Researcher: A phenylalanine near the start of the target chain, in a helix, meets both interface helices of our 63-residue minibinder. The target is a diguanylate cyclase from Gammaproteobacteria, possibly a single domain of it.

Target sequence: MIVVFFDFAINKQIINAKHYHQPLSIILIDIDYFKLFNDNLGHVKGDMCLKSVATTIQNSLLRSSDTVSRYGGEEFVVLLPNTDNQGARCVAHRIQQNVASLAITHPNSDISQTVTVSQGIATLKANQLPSQLIDVADSYLYKAKELGRNQYYGT

Starting binder: MSEEFLRQIAEIFEKAPDKSPAGLAKRLQQFALLQSTLTKEQQEFLMRIFMILEEMKEEEEKQ

A model of the two together, with the target as the first chain:
């Protein structure tokens, strides 16, 4: 249950962002076709893939205030304090490139010979609750998948 | 809760380049990120440490 760290952190960061009039963004990240990866290569290789992707996302975060957490079995969430939408898109782009560079073979992916991710970006708007910010990011993640996966989406 | 789990947490704190509450909290999040599975007891323990570190971080920021 890694979601608990994120739930605590996002509540605190939303309070801070409103108090100091600073932007706040999150990125939801999902590994494309990960169920198929596990079904065909097994859960040991699936765990190795998750760890590699997690480490890569973490290493793509350049500021000490930026964090990545597991948001589910194959989903990650990135918390970006003091970061507007343009800044969050830069981070998402770097994550996209760095995951691609891992070149982890995914023979059953419909879109690539290697493991890819889809990303949904949400930037805090006035009077949003934490759940609303997460819902927006989730909607954009779904849109990135709908548009063909292996990309980020969000305004 | 196993001795190995507790030893791993102690080790990440000992090896942390930044020993401040903020630095240790970051290390704890990184440790949790890489765990394949965590028991309910382990999750609760990590969360309690994290909350203590966040409270200590806030106290330092007020000074």
């Amino acid at each position: 249950m890694i979601v608990v760290f994120f739930d605590f952190a996002i509540n605190k960061q939303i309070i801070n962002a409103k108090h100091y009039h600073q932007p706040l963004s999150i990125i939801l990240i999902d590994i494309d076709y990960f169920k198929l990866f596990n079904d065909n290569l097994g859960h040991v290789k699936g765990d190795m893939c998750l760890k590699s992707v997690a480490t890569t996302i973490q290493n793509s975060l350049l500021r000490s205030s930026d964090t990545v957490s597991r948001y589910g079995g194959e989903e990650f969430v990135v918390l970006l304090p003091n970061t507007d939408n343009q800044g969050a898109r830069c981070v998402a782009h770097r994550i996209q490139q760095n995951v691609a560079s891992l070149a982890i073979t995914h023979p059953n992916s419909d879109i690539s010979q290697t493991v890819t991710v889809s990303q949904g970006i949400a930037t805090l708007k006035a009077n949003q609750l934490p759940s609303q910010l997460i819902d927006v990011a989730d909607s954009y993640l779904y849109k990135a998948k709908e548009l063909g996966r292996n990309q980020y989406y969000g305004t | 809760m196993s001795e190995e789990f507790l030893r791993q947490i102690a080790e990440i704190f000992e090896k942390a380049p930044d020993k401040s509450p903020a630095g240790l909290a970051k290390r704890l999040q990184q440790f949790a990120l890489l765990q394949s599975t965590l028991t309910k007891e382990q999750q609760e323990f990590l969360m309690r440490i994290f909350m203590i570190l966040e409270e200590m971080k806030e106290e330092e920021e007020k000074q």

Modeller: All the structures and binding effects here are computed, reflecting how a structure prediction model rates the interface, and none is measured. Each variant is compared with the parent sequence, the best binder so far, and its edits carry forward only if it ranks higher.

Researcher: Binder Gln43 touches target Met1 and hydrogen-bonds to its backbone. What does Q43K do?

Modeller: It ranks about the same, so the parent sequence stays. Lys43 rests against target Val4 instead, and binder Leu33 gains a backbone hydrogen bond to target Arg70. The gains and losses may cancel.

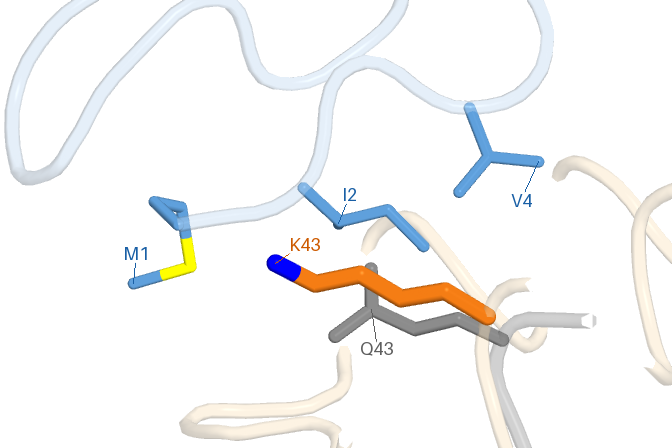
Q43K beside target Met1, Ile2 and Val4, with the old side chain gray, the new one orange and target residues blue. These views use one predicted model apiece and draw its polar contacts as dashes; some don't hold up in repeat predictions, and the text doesn't count them.

Researcher: Binder Phe50 lies against target Phe5 and Phe8, and binder Met51 against Phe8. What about F50H and M51Q, together with Q43Y?

Modeller: That variant ranks lower and has no reliable pose. More polar side chains probably suit the two target rings poorly, though no edit is isolated.

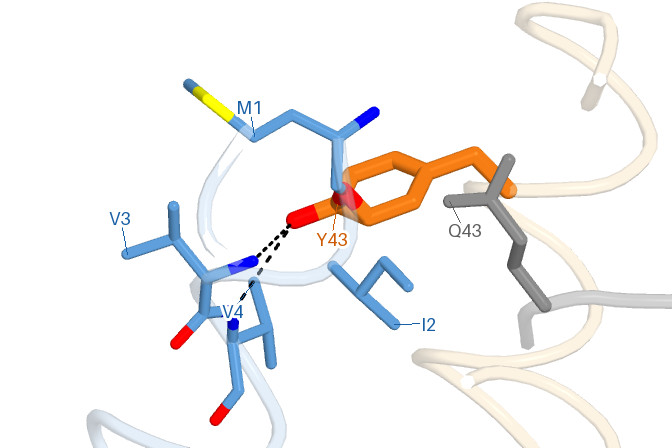
Q43Y near target Met1, Ile2, Val3 and Val4.

Researcher: Binder Met47 touches target Val4, Phe5 and Phe8, while binder Glu54 touches Phe8 and forms a salt bridge with target Lys12. How do M47L and E54D fare?

Modeller: They come out ahead in the prediction and are kept. Leu47 touches only Val4, while Asp54 retains Phe8 and the salt bridge and also packs against Lys12. The shorter acid may fit more snugly, but either edit could be responsible.

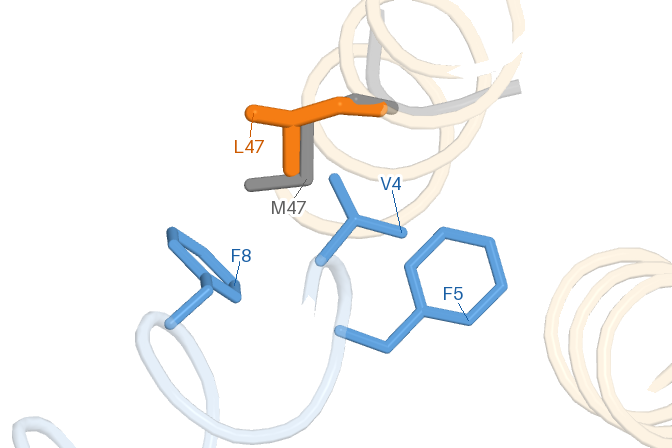
M47L with target Val4, Phe5 and Phe8.

Researcher: In the binder's loop, Gln35 grazes target Arg70 and Leu38 has no consistent target contact. What happens with Q35L and L38F?

Modeller: The variant ranks far worse and cannot be placed with confidence. Those sparse contacts don't explain it, though the loop's shape may matter.

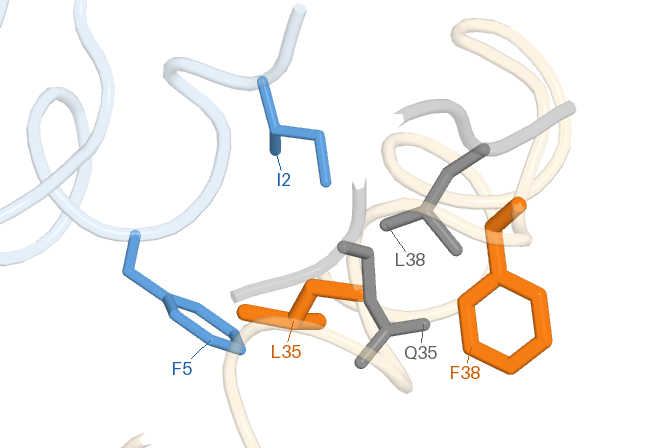
Q35L and L38F laid onto the parent's pose, with target Ile2 and Phe5.

Researcher: And Q35M alone, at that same glutamine?

Modeller: It is computed to be strongly unfavorable, again without a dependable pose. Both hydrophobic replacements appear in poorer variants, so the loop may need a polar residue here.

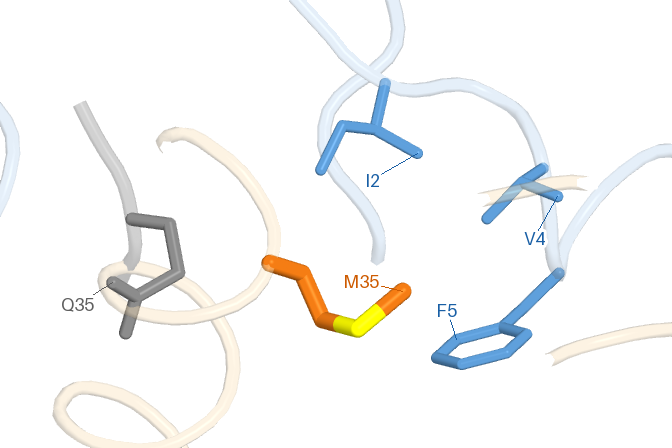
Q35M laid onto the parent's pose, with target Ile2, Val4 and Phe5.

Researcher: Binder Leu47 touches target Val4, and binder Phe50 spans target Phe5 and Phe8. What of L47I with F50L?

Modeller: The pair ranks lower, and its placement is uncertain. Leucine may cover the target rings less well than an aromatic, or isoleucine, which branches near the backbone, may suit the helix less.

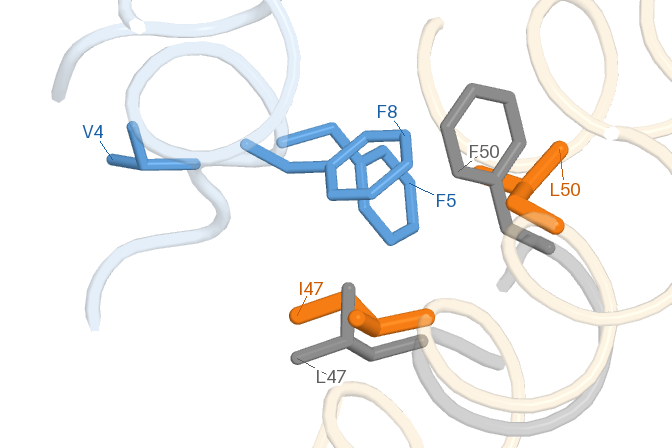
L47I and F50L facing target Val4, Phe5 and Phe8.

Researcher: What does F50Y do against those same rings?

Modeller: Its predicted effect is positive, and it joins the parent sequence. Tyr50 still touches target Phe5 and Phe8, so the contacts don't explain the gain. Perhaps the hydroxyl gives the ring an edge better suited to water.

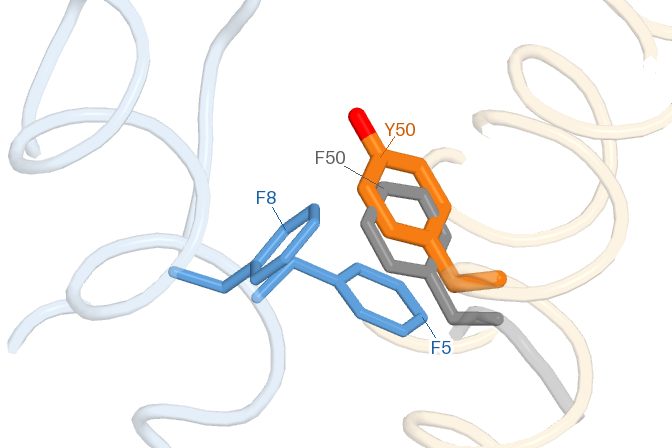
F50Y beside target Phe5 and Phe8.

Researcher: Binder Lys26 now just brushes target Ser64, and binder Ala32 sits on target Phe5. How about K26L with A32K?

Modeller: That ranks far lower, with no trustworthy pose. A long, charged side chain may fit badly against Phe5, and leucine cannot make lysine's polar contacts.

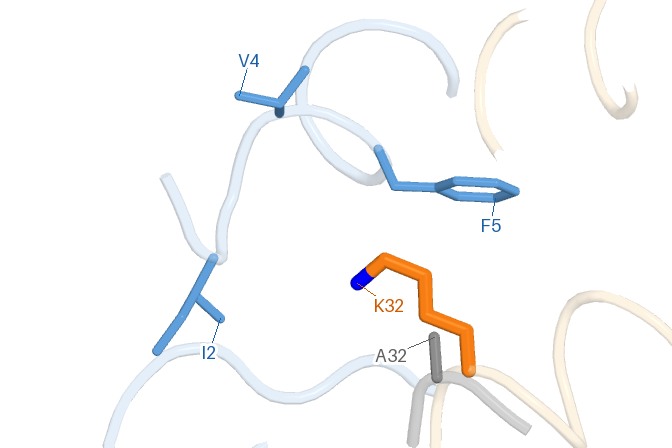
A32K near target Ile2, Val4 and Phe5.

Researcher: Take that same alanine and binder Gln43, which now touches target Val4. What do A32V and Q43K give?

Modeller: The variant ranks better, and both edits carry forward. Val32 reaches target Val4 as well as Phe5. Lys43 keeps Val4 and hydrogen-bonds to the target Met1 backbone, though binder Ser36 loses a hydrogen bond to target Asp47. Q43K alone is neutral in the starting binder, which suggests that valine's extra nonpolar surface helps, perhaps together with the lysine.

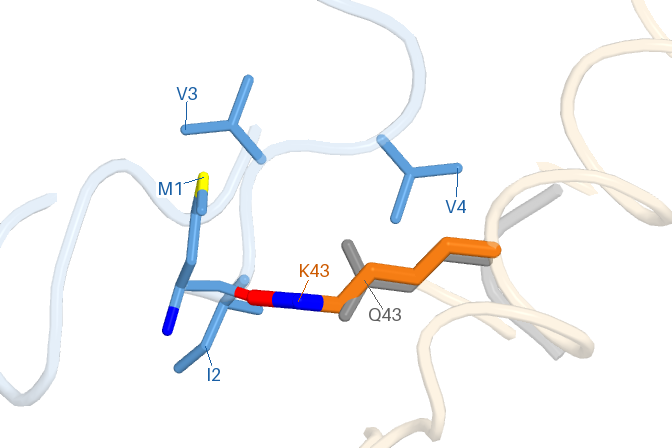
Q43K with target Met1, Ile2, Val3 and Val4.

Researcher: Binder Lys26 lightly contacts target Gln58, Ser64 and Asp66, and binder Glu58 forms a salt bridge with target Lys12. What about K26R and E58D?

Modeller: They rank higher and enter the parent sequence. Arg26 settles against Ser64, and Asp58 keeps the salt bridge. Fuller contact with the target loop or a less flexible acid could account for it.

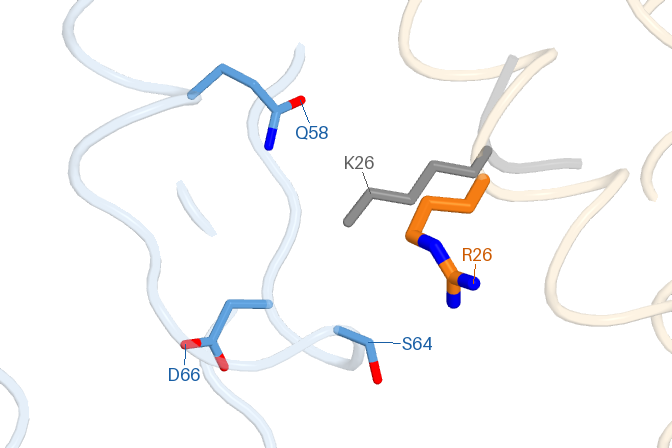
K26R near target Gln58, Ser64 and Asp66.

Researcher: Binder Leu28 rests on target Phe5, and binder Ser36 skims target Ile2, Asp47 and Lys51. How do L28Q and S36A do?

Modeller: They come out far behind in the prediction, with the pose unresolved. The pair removes nonpolar cover from Phe5 and a hydroxyl from the binder's loop, and either might matter.

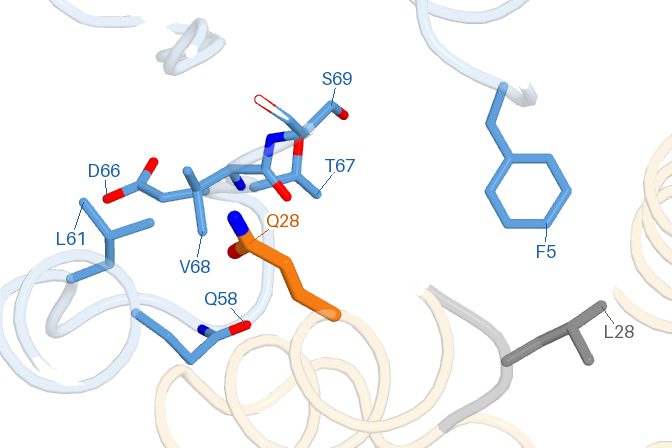
L28Q laid onto the parent's pose, with target residues including Phe5, Thr67 and Val68.

Researcher: Binder Leu33 nestles among target Ala54, Val68, Ser69 and Phe76, while binder Asp54 meets target Phe8 and Lys12. What of L33T with D54T?

Modeller: The predicted effect is strongly negative, and no pose is convincing. Threonine probably underfills the largely hydrophobic pocket at one position, and it lacks the charge for a salt bridge at the other.

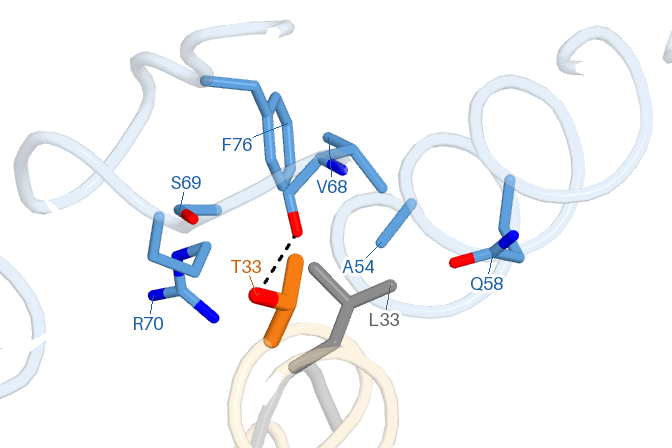
L33T among target Ala54, Gln58, Val68, Ser69, Arg70 and Phe76.

Researcher: Binder Leu28 and Gln29 both touch target Phe5, and Gln29 hydrogen-bonds to target Ser69 and the Val68 backbone. What happens with L28F and Q29I?

Modeller: The variant ranks far worse. The binder adopts a different pose, where neither new residue holds a steady target contact. Added bulk near Phe5 or lost polarity beside the target strand may displace it.

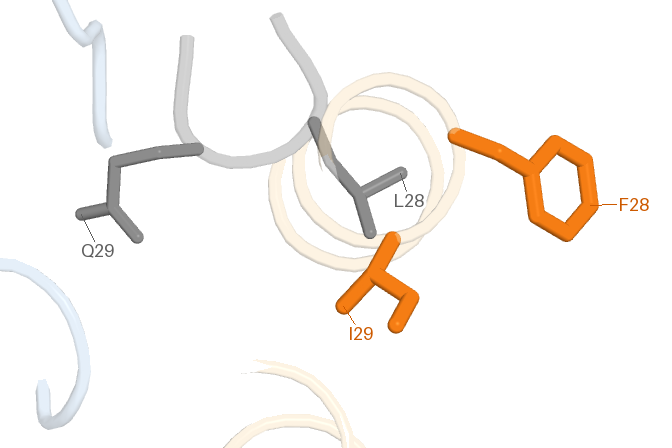
Q29I and L28F, with the parent binder laid onto the variant's pose.

Researcher: Binder Leu33 occupies its pocket, and binder Leu47 now touches target Phe5. What about L33P with L47H?

Modeller: That is computed to be highly unfavorable, with no reliable placement. Proline likely distorts the binder helix, while histidine brings polarity to a hydrophobic patch.

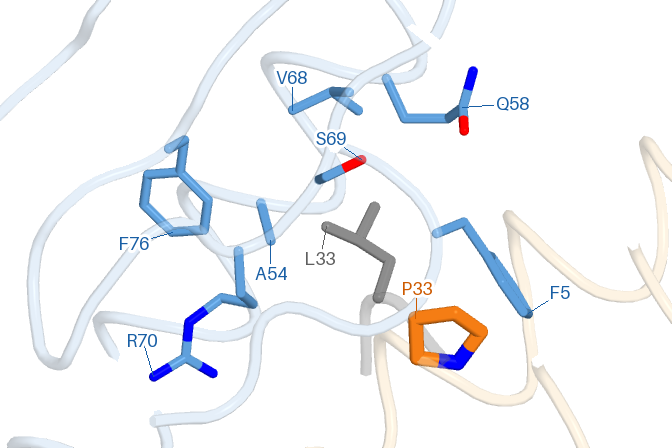
L33P laid onto the parent's pose, with target residues including Ala54, Val68 and Phe76.

Researcher: Binder Leu46 lies on target Phe5, and binder Asp58 pairs with target Lys12. How do L46M and D58E fare?

Modeller: They rank far lower. Both contacts survive, but binder Gln29 loses its hydrogen bond to the target Val68 backbone. Longer side chains may shift the binder, though the contacts hardly explain so large a drop.

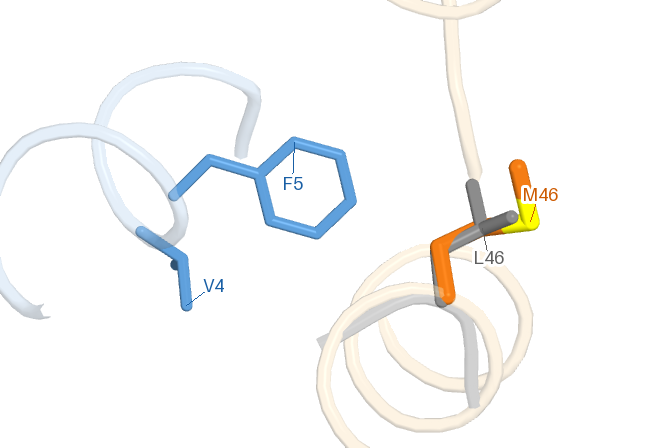
L46M beside target Val4 and Phe5.

Researcher: Binder Tyr50 covers target Phe5 and Phe8, and binder Asp54 meets target Phe8 and Lys12. What do Y50F and D54E do?

Modeller: They fall far behind in the prediction. The ring contacts and salt bridge persist, but Glu54 no longer packs against Lys12. Binder Leu47 also loses target Phe5, and binder Gln29 its bond to target Val68. This fits the earlier hints that tyrosine and aspartate seat this helix better.

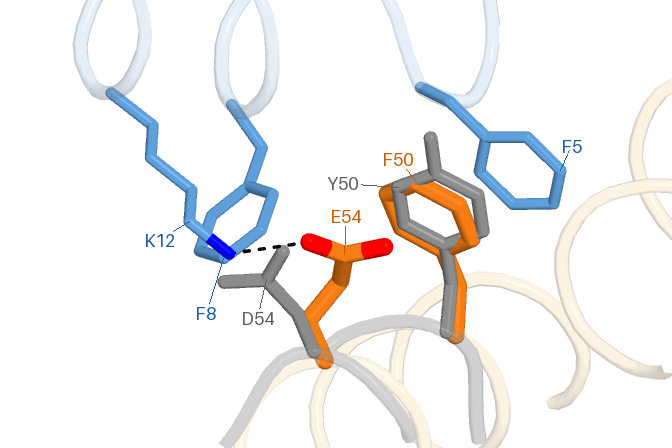
D54E and Y50F with target Phe5, Phe8 and Lys12.

Researcher: Binder Gln29 touches target Phe5 and bonds to target Val68 and Ser69. What about Q29Y alone?

Modeller: It ranks far worse. Tyr29 lies against target Phe5, Thr67 and Val68 without those hydrogen bonds, and binder Gln30 and Leu33 gain contact with target Gln58. Despite the added contacts, a rigid ring may be too bulky beside this strand.

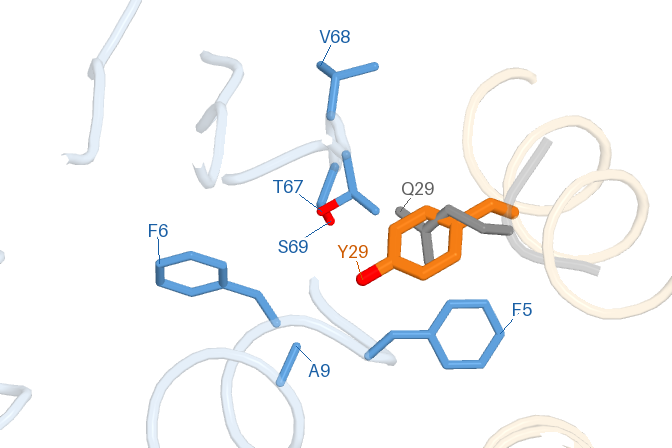
Q29Y with target residues including Phe5, Thr67, Val68 and Ser69.

Researcher: Binder Arg26 rests on target Ser64, binder Gln29 has those same strand bonds, and binder Lys62 has no lasting target contact. What of R26K, Q29E and K62A?

Modeller: The variant ranks higher and becomes the parent sequence. Lys26 touches target Ser64 and hydrogen-bonds to the backbones of Ser64 and Asp66. Glu29 contacts target Phe5 and Thr67 without the strand bonds, Ala62 makes no steady contact, and binder Leu47 loses Phe5. The lysine's bonds may compensate, but no edit is isolated. The strand bonds appear dispensable, so size and polarity may matter more at binder position 29.

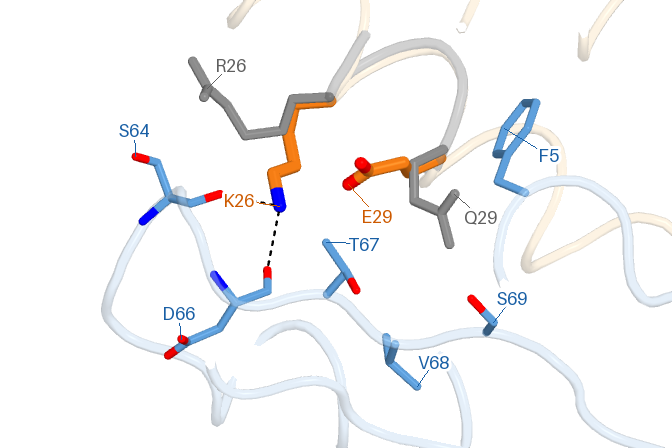
Q29E and R26K with target residues including Phe5, Ser64, Asp66 and Thr67.

Researcher: Binder Leu33 contacts target Ala54, Gln58, Val68, Ser69 and Phe76, and binder Ser36 grazes target Ile2 and Asp47. How about L33V with S36F?

Modeller: The predicted effect is negative. Val33 trades target Ala54 for Arg70, Phe36 meets target Asp47, Leu50 and Lys51, and binder Gln35 gains a backbone hydrogen bond to Arg70. Valine may reach less deeply into the pocket, or phenylalanine may suit its charged neighbors poorly.

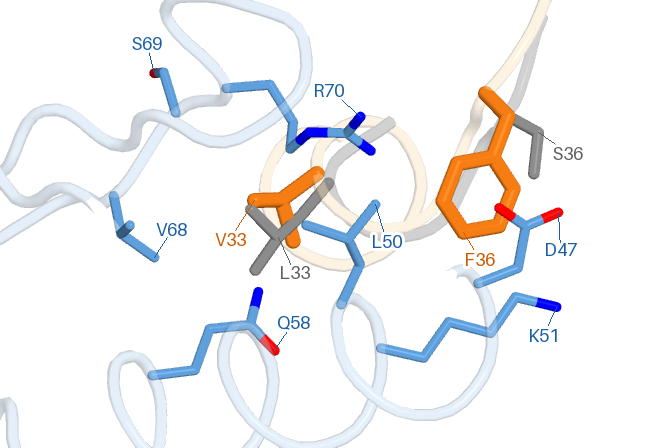
L33V and S36F with target residues including Asp47, Leu50, Lys51, Val68 and Arg70.

Researcher: Which design is best overall?

Modeller: The one carrying Q29E, A32V, Q43K, M47L, F50Y, E54D, E58D and K62A. It ranks far higher than the start, and its interface is predicted with confidence.

Final binder: MSEEFLRQIAEIFEKAPDKSPAGLAKRLEQFVLLQSTLTKEQKEFLLRIYMILDEMKDEEEAQ

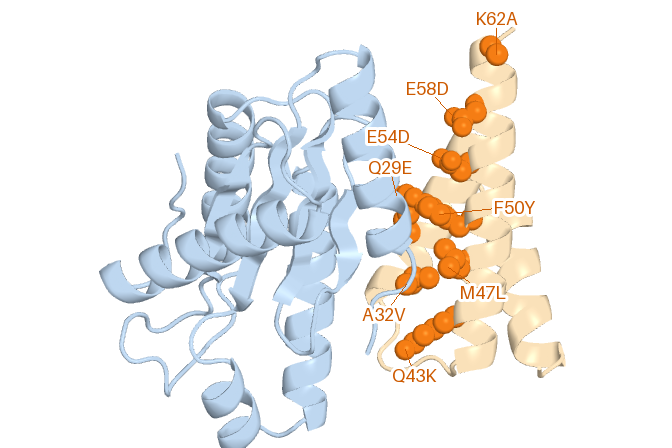
The final complex, with the target pale blue, the binder pale orange and side chains that differ from the start as orange spheres.

Researcher: What does this target want from a binder?

Modeller: The predictions favor nonpolar cover over target Val4, Phe5 and Phe8, supplied by binder Leu28, Val32, Leu46, Leu47, Met51 and an aromatic at position 50, preferably tyrosine. They also favor binder Leu33 in the pocket around target Ala54, Val68 and Phe76.

Around that core, they favor binder Lys26 and Lys43 reaching the target backbone, and the short acids Asp54 and Asp58 pairing with target Lys12. Binder position 29 does best with glutamate or glutamine, and the loop with Gln35 left in place.

They disfavor polar replacements in the binder's hydrophobic face, smaller residues or proline at 33, tyrosine at 29 and hydrophobic residues at 35. Most of these preferences rest on combined edits, so the clearest evidence is for F50Y and against Q35M and Q29Y.